Client: How does an antibody grip a helical surface where greasy side chains lie among charged ones? My target is an RNA polymerase sigma-70 region 2 domain-containing protein from Actinomycetes.

Target sequence: MGLLDIYDTALPQVHGYLLSRCRDRTVAQDLTAETFLAAVTAARKQPTPPITTGWLIGVARHKHRHSVPDAAVSRS

Starting antibody Fv: VH: EVQLVESGAEVVKPGASVKMSCKASGYTFTFYSLHWIKQTPGQGLEWIGAIDPDDGDTSYTQKFKVKATLTSDKSSSTAYMQLSSLTSEDSAVYFCARVVFDPIVIFPYWGQGTSVTVSS VL: DIVMTQSPASLTVSLGQRATISCRASKSVYYKDVDVLHWYQQRPGQPPKLLIYLADLLRSGVPARFNGSGSGTDFTLNIHPVEEEDAATYYCQHTREKPATFGSGTKLEIK

Modelled complex:
Amino acid sequence: MGLLDIYDTALPQVHGYLLSRCRDRTVAQDLTAETFLAAVTAARKQPTPPITTGWLIGVARHKHRHSVPDAAVSRS
Amino acid sequence: EVQLVESGAEVVKPGASVKMSCKASGYTFTFYSLHWIKQTPGQGLEWIGAIDPDDGDTSYTQKFKVKATLTSDKSSSTAYMQLSSLTSEDSAVYFCARVVFDPIVIFPYWGQGTSVTVSS
Amino acid sequence: DIVMTQSPASLTVSLGQRATISCRASKSVYYKDVDVLHWYQQRPGQPPKLLIYLADLLRSGVPARFNGSGSGTDFTLNIHPVEEEDAATYYCQHTREKPATFGSGTKLEIK
């Protein structure tokens, strides 16, 4: 299963998770984007971790816990 | 199944405006930007611009900032592009395309294209 | 704007042989550990179809005979072995910055 297929199946769940944890929709959107960029990086590693929706939620949780209030996160 | 269905072909006179549509289905409309691409034999594929249906935010290639206006309607899951002050150089096929991997823009899904012919 | 230069503009390749299409960007398309360079196939009367994204990742369902390579400014699409159904125009595209621009296209003919 390719990365594009994982993105389409996982996006609502990752975004919904981050929306439930974040007060700001913009912050949740930015963390969602960062989560999927991490998946691209992981897909190139050897060995490649199994990139599942659960894996992505774990990454999203980690990024939420370590988000810095003054960090610039690009929109769009 | 993600589908983008564009409005039908248009034959219009110079100086007029045309508004075309791109109806999306098979996904949550507000989660993905929609982009518009122009295709001509002489200039190939040109990116026109994009709209974020969630908040209506738009961006355009400089060449198209005056020519094109992008809008969307959440309730009908439809994006629109209006082209103004048409000339023969606007005769083209116009595609809508949905991204994945925001902020990295990749287009796995395209509409079938709307042909616009500007004719005296 | 980043200018994408494709070569050749057209090529004719015998069935079963290798087609090689080049794409050069006027500025590096490297962004956050990936090259944001994509390849599309377009048959007449159809929209472009994504084949390869991020320089070398195959879209699900695309045959393994398609291979993308390169980095920074110089990229290559290889098709080996070429089959009848590969007759089409191929475009590279960057999405490193706005506007996302396309190469001028390479028309592949078989025989």

Consultant: It has to cover nonpolar surface while leaving each charge either a partner or access to water. The structures here, and every verdict on whether a mutation helps, hurts or leaves binding alone, are computed rather than measured. H: and L: mark the antibody's heavy and light chains, target residues have no prefix, and numbering is sequential along each chain. The template is the best design so far.

Client: What happens in the first trial, H:F31I with H:F101D?

Consultant: H:F31 in CDR-H1 rests on P12, while H:F101 in CDR-H3 lies against L3, L4, Y7, F36 and V40. Predicted binding stays about the same, so neither mutation is kept. H:I31 still meets P12, but H:D101 only grazes the target. The antibody shifts, bringing L:V34 onto L37 and letting L:Y53 hydrogen-bond to the L4 backbone, which may offset the lost ring.

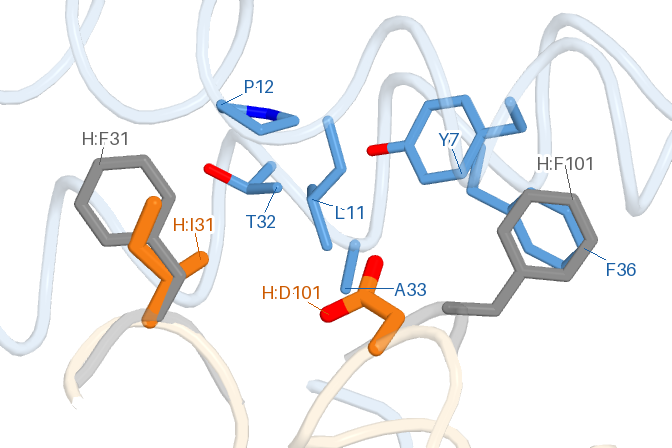
H:F101D and H:F31I near Y7, P12 and F36, with old side chains gray, new ones orange and target residues blue. In every panel, a dashed line is a polar contact in that particular model; the text goes by what most predictions agree on, which may be fewer bonds.

Client: And H:F101Y with L:Y53M?

Consultant: H:F101 covers that same nonpolar patch, and the framework residue L:Y53 leans on L4. This pair is predicted to bind worse and is dropped. The antibody cannot be placed reliably, so there are no contacts to explain the loss.

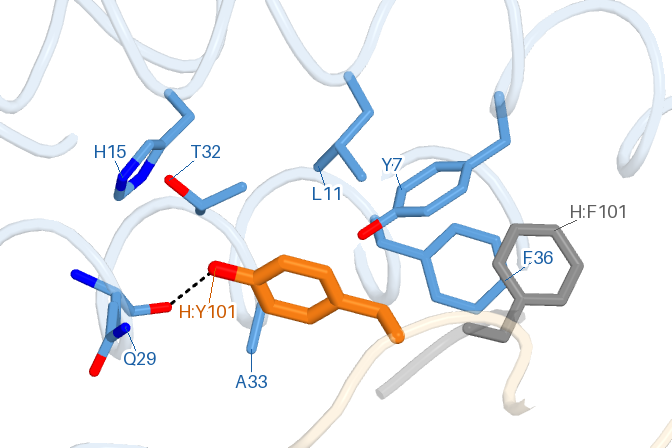
H:F101Y with target residues including Y7, L11 and F36.

Client: What about H:F101M with H:P103K?

Consultant: Along with the phenylalanine, this replaces a CDR-H3 proline touching A33 and L37. The modelled interaction gets stronger, and both mutations enter the template. H:M101 fits against Y7, A33 and F36, while H:K103 keeps the A33 contact and forms a salt bridge with D30. Elsewhere, L:K32 pairs with E34 and H:I106 reaches L4. Matching the two acids plausibly helps, though neither mutation can be credited alone.

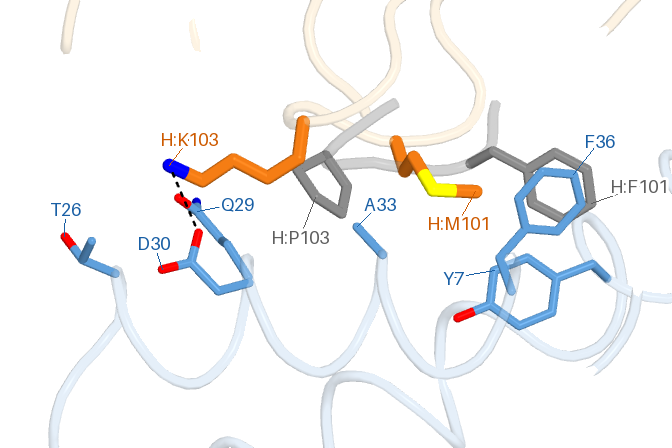
H:F101M and H:P103K with Y7, D30, A33 and F36.

Client: How does H:V100Y with L:L57D fare?

Consultant: H:V100 in CDR-H3 touches L4 and Y7, and L:L57 in CDR-L2 touches V40. The calculation disfavors the pair, so the template stands. The tyrosine hydrogen-bonds to the backbone of L4 and D8, and the aspartate pairs with R44. However, H:I106 leaves L4 and L:V34 leaves L37, so the new polar contacts may not repay the disturbed packing.

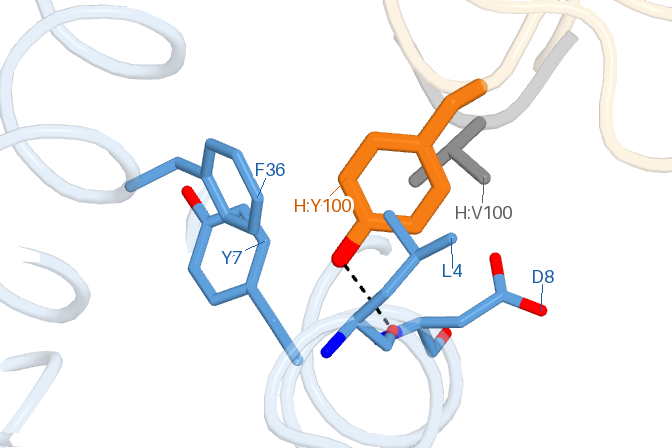
H:V100Y among L4, Y7, D8 and F36.

Client: What does H:V100G do alone?

Consultant: It removes the side chain lying on L4 and Y7. That is expected to reduce affinity, and valine stays. Glycine hardly reaches the target, and the bridge from L:K32 to E34 disappears. Lost packing and a floppier loop are both plausible causes.

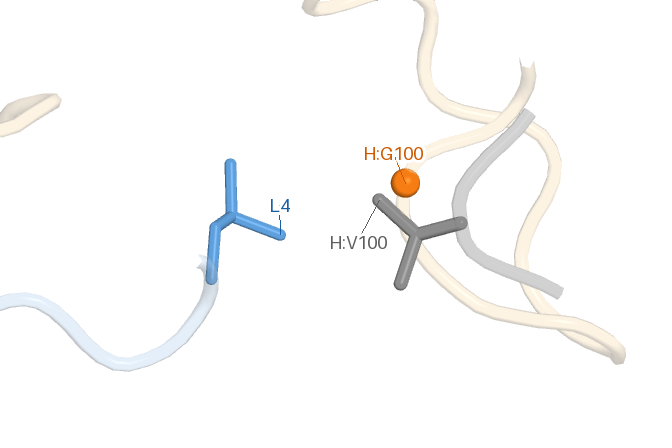
H:V100G beside L4.

Client: And H:D54Y together with H:V100A?

Consultant: H:D54 in CDR-H2 only brushes R25, while the valine sits on L4 and Y7. By the model, this design is more likely to bind, and it becomes the template. H:Y54 lies against R25, H:A100 still meets L4, and H:Y32 gains a hydrogen bond to D8. An aromatic ring suits arginine's flat charged group, and alanine may ease crowding without glycine's flexibility, but the trial cannot separate these effects.

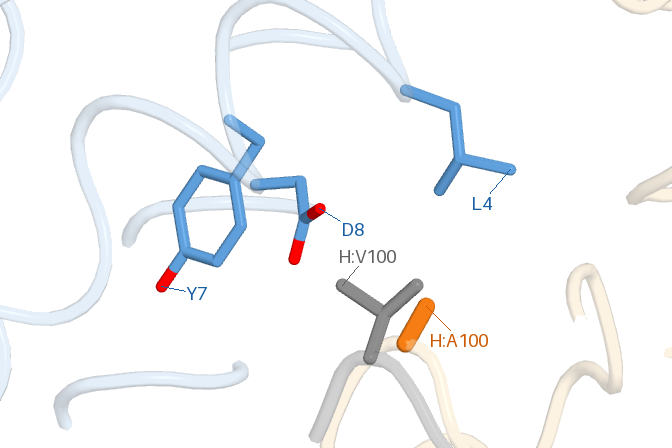
H:V100A with L4, Y7 and D8.

Client: What about L:L57K?

Consultant: The leucine covers V40. With lysine, the modelled interaction gets weaker, so leucine is retained. The new positive charge sits near R44, and neighbouring L:D56 loses its salt bridge to that arginine. Repulsion is the likely cost, along with giving up a nonpolar contact.

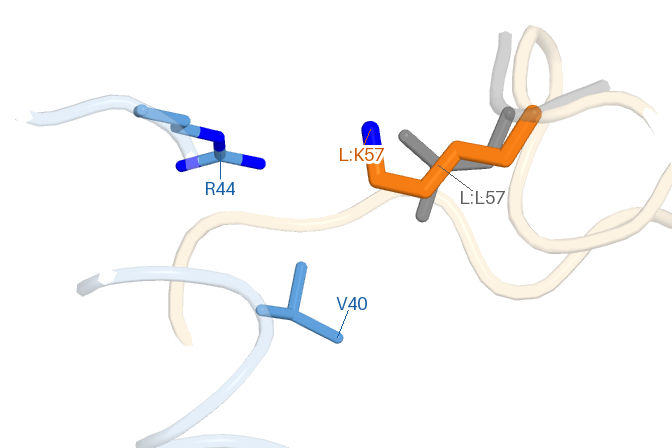
L:L57K near V40 and R44.

Client: How about H:M101D?

Consultant: Methionine contacts Y7, A33 and F36. The swap is expected to enhance affinity and is carried forward. Aspartate stays against Y7 and A33 and adds a hydrogen bond to Y7, while H:I104, H:I106 and L:L54 take over covering F36. The design seems to gain a polar partner for the tyrosine without abandoning the nonpolar patch. Aspartate brings no net gain in the first trial, but there it has different neighbours and a companion mutation.

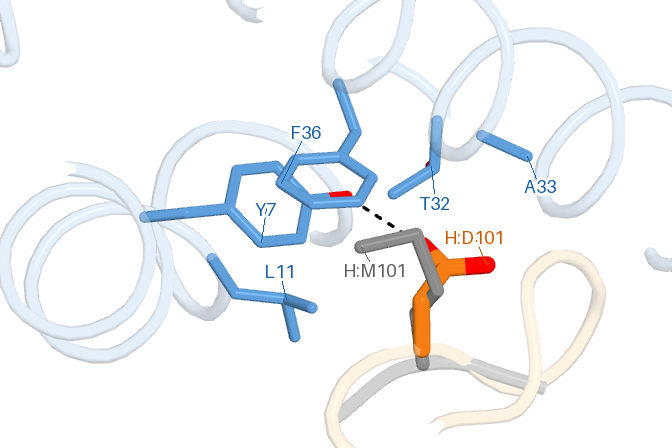
H:M101D with Y7, A33 and F36.

Client: What comes of H:F31Y with H:I106M?

Consultant: H:F31 now spans L11, P12 and H15, and H:I106 in CDR-H3 touches L4 and F36. Predicted binding is worse, and both are discarded. Tyrosine keeps the phenylalanine's contacts, whereas methionine holds F36 but loses L4. Branched isoleucine may fit better there, although a cost from the added hydroxyl cannot be excluded.

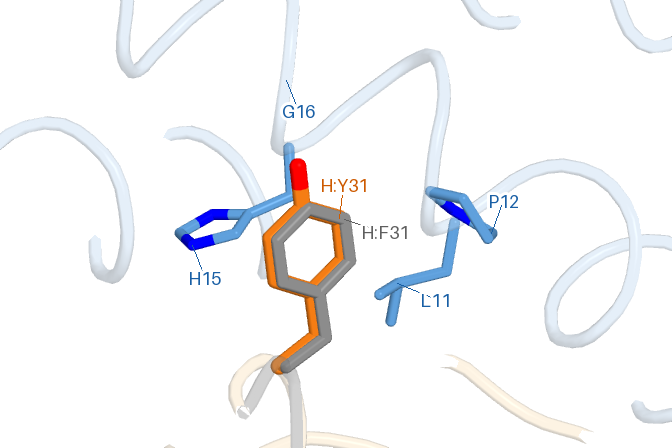
H:F31Y beside L11, P12 and H15.

Client: And H:D55N?

Consultant: This CDR-H2 aspartate sits at the fringe of R25. The calculation finds little difference, leaving the template as it is. Asparagine is just as peripheral, which suggests that this charge contributes little.

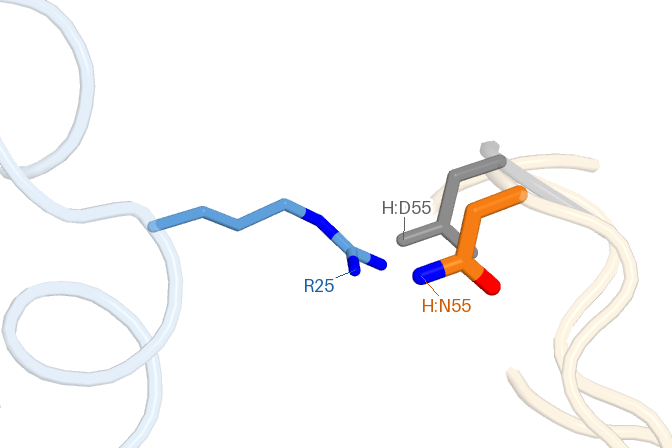
H:D55N near R25.

Client: What about H:D55Q with L:Y53V?

Consultant: H:D55 has only that glancing contact, while L:Y53 presses on L4 and hydrogen-bonds to its backbone. The design is predicted to bind far worse and is set aside. No dependable bound arrangement emerges, so any explanation is tentative. Valine lacks tyrosine's reach and hydroxyl, making it the likelier cause, but it is not tested alone.

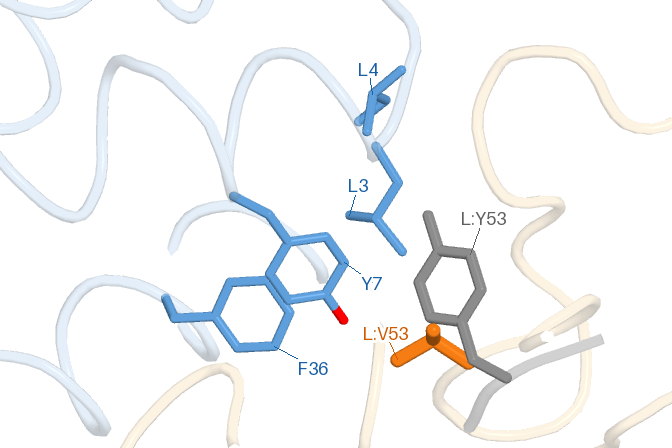
L:Y53V with L3, L4, Y7 and F36.

Client: How do H:A100F and L:S60Y do?

Consultant: The alanine by now only skims L4, Y7 and L11, and L:S60 in CDR-L2 hydrogen-bonds to D5. The modelled interaction gets much weaker, so neither is adopted. Phenylalanine contacts L4, Y7, D8 and F36, and tyrosine meets M1 and G2 in place of the D5 bond. Meanwhile, H:D101 loses its hydrogen bond to Y7, and H:F31 leaves L11 and H15. The added bulk probably displaces more useful contacts.

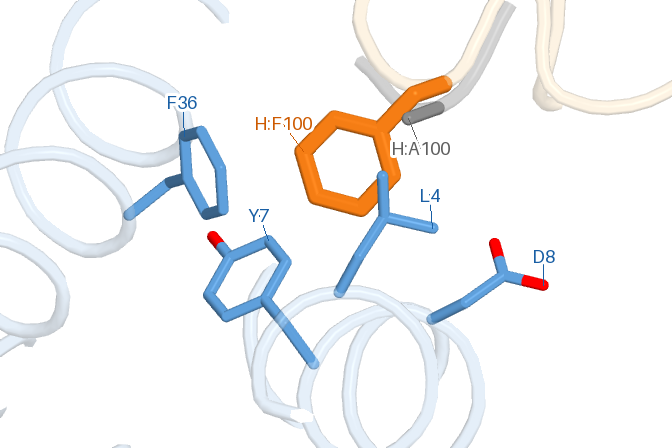
H:A100F among L4, Y7, D8 and F36.

Client: And H:F31L with H:D102N?

Consultant: H:F31 lies across L11, P12 and H15, and H:D102 in CDR-H3 hydrogen-bonds to Q29. The calculation favors this pair, which joins the template. Leucine retains P12 and H15 but not L11, and asparagine scarcely reaches Q29, so the contacts do not explain the gain. One possibility is that shedding a negative charge helps beside a helix carrying D30 and E34.

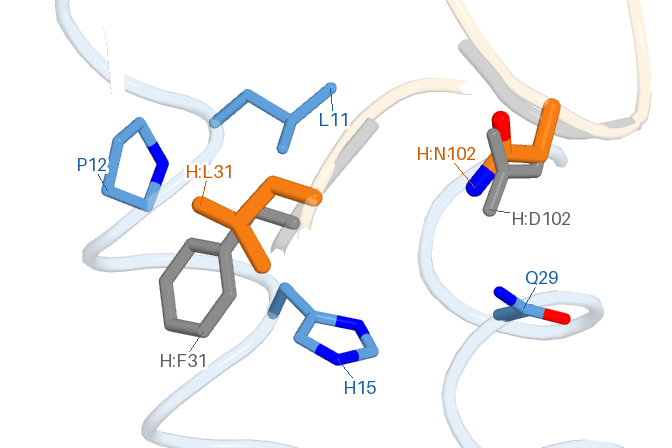
H:F31L and H:D102N with L11, P12, H15 and Q29.

Client: What does H:K103R change?

Consultant: Lysine runs along Q29, D30 and A33, forming a salt bridge with D30. Expected affinity is essentially unchanged, and lysine stays. Arginine preserves those contacts and adds hydrogen bonds to Q29 and the T26 backbone. The shared charge is probably what counts, with the extra bonds merely replacing bonds to water.

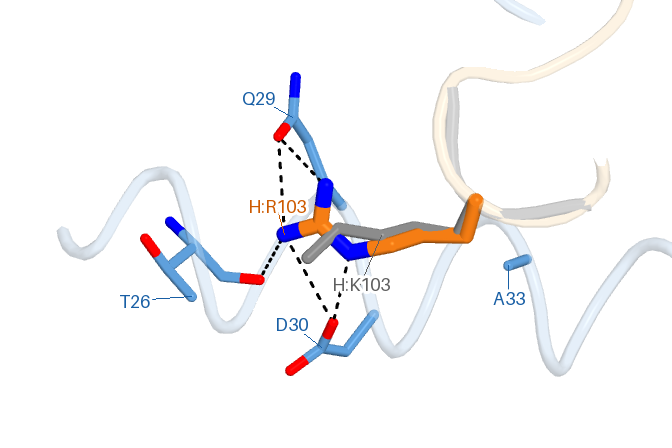
H:K103R with T26, Q29, D30 and A33.

Client: And H:D101I?

Consultant: Aspartate touches A33 and Y7, hydrogen-bonding to the latter. Isoleucine makes the design less likely to bind, by the model, and is not kept. It contacts Y7, A33 and F36 but cannot supply that bond. H:I106 also comes off L4 and F36, and H:Y109 loses its bond to D8, suggesting that this greasy side chain unsettles its neighbours.

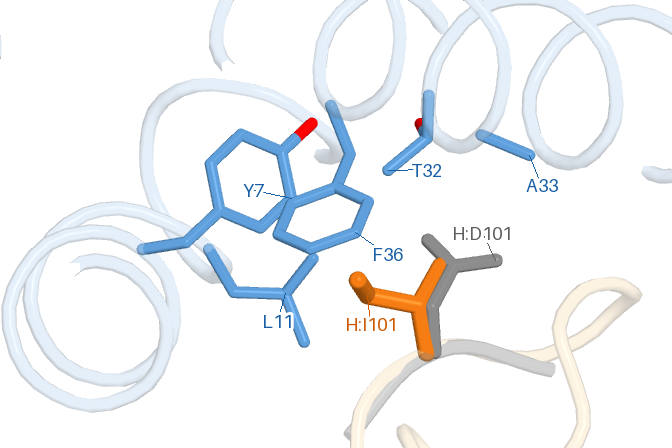
H:D101I beside Y7, A33 and F36.

Client: What about H:L31K with H:K103R?

Consultant: H:L31 rests on P12 and H15, and H:K103 pairs with D30. The combination is expected to reduce affinity, so the template holds. Arginine keeps the D30 bridge, but H:K31 makes only faint contact, and H:I106 and H:Y109 lose their links to L4 and D8, respectively. Since arginine alone is about neutral in effect, the likely cause is putting a charge where H:L31 offers nonpolar packing.

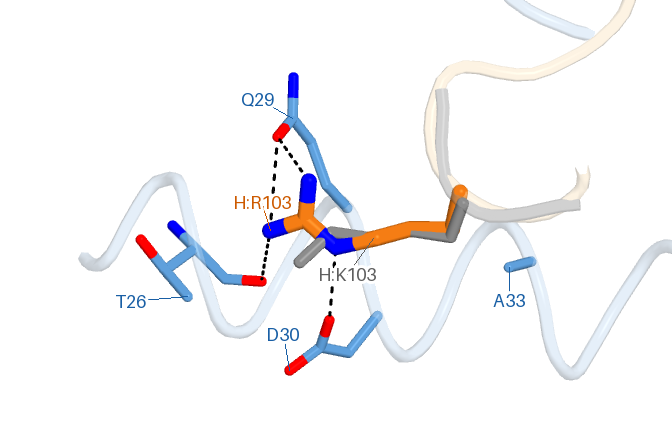
H:K103R, in the double mutant, with T26, Q29, D30 and A33.

Client: Which design comes out best overall?

Consultant: The one carrying H:F31L, H:D54Y, H:V100A, H:F101D, H:D102N and H:P103K, with the light chain unchanged. It is predicted to bind far better than the start, and its interface is modelled with confidence.

Final design: VH: EVQLVESGAEVVKPGASVKMSCKASGYTFTLYSLHWIKQTPGQGLEWIGAIDPYDGDTSYTQKFKVKATLTSDKSSSTAYMQLSSLTSEDSAVYFCARVADNKIVIFPYWGQGTSVTVSS VL: DIVMTQSPASLTVSLGQRATISCRASKSVYYKDVDVLHWYQQRPGQPPKLLIYLADLLRSGVPARFNGSGSGTDFTLNIHPVEEEDAATYYCQHTREKPATFGSGTKLEIK

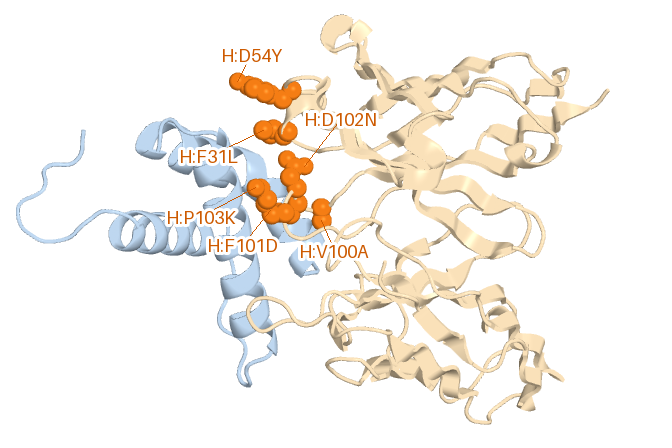
The whole final complex, with the target pale blue, the binder pale orange and side chains that differ from the start as orange spheres.

Client: So what does this target want from a binder?

Consultant: The predictions favor nonpolar cover for L4, F36, L37 and V40, supplied by H:I104, H:I106, L:V34, L:Y53, L:L54 and L:L57. With F36 covered, they prefer aspartate at H:101 as a partner for Y7, next to a small side chain at H:100. The best design also has a nonpolar residue at H:31 against P12 and H15, H:Y32 on L11, an aromatic ring at H:54 on R25, and a neutral H:102.

Around that core, they favor matched polar partners: lysine or arginine at H:103 for D30, L:K32 for E34, H:R98 and H:Y109 for D8, H:D52 for R25, L:D56 for R44, and L:S60 for D5. Many of these rest on modelled contacts alone.

They disfavor glycine at H:100, isoleucine at H:101, and lysine at L:57 or, probably, H:31. Large rings at H:100 and replacements for L:Y53 also look risky, although that evidence comes only from paired mutations. On this surface, extra contacts tend not to improve predicted binding when they dislodge the packing around them.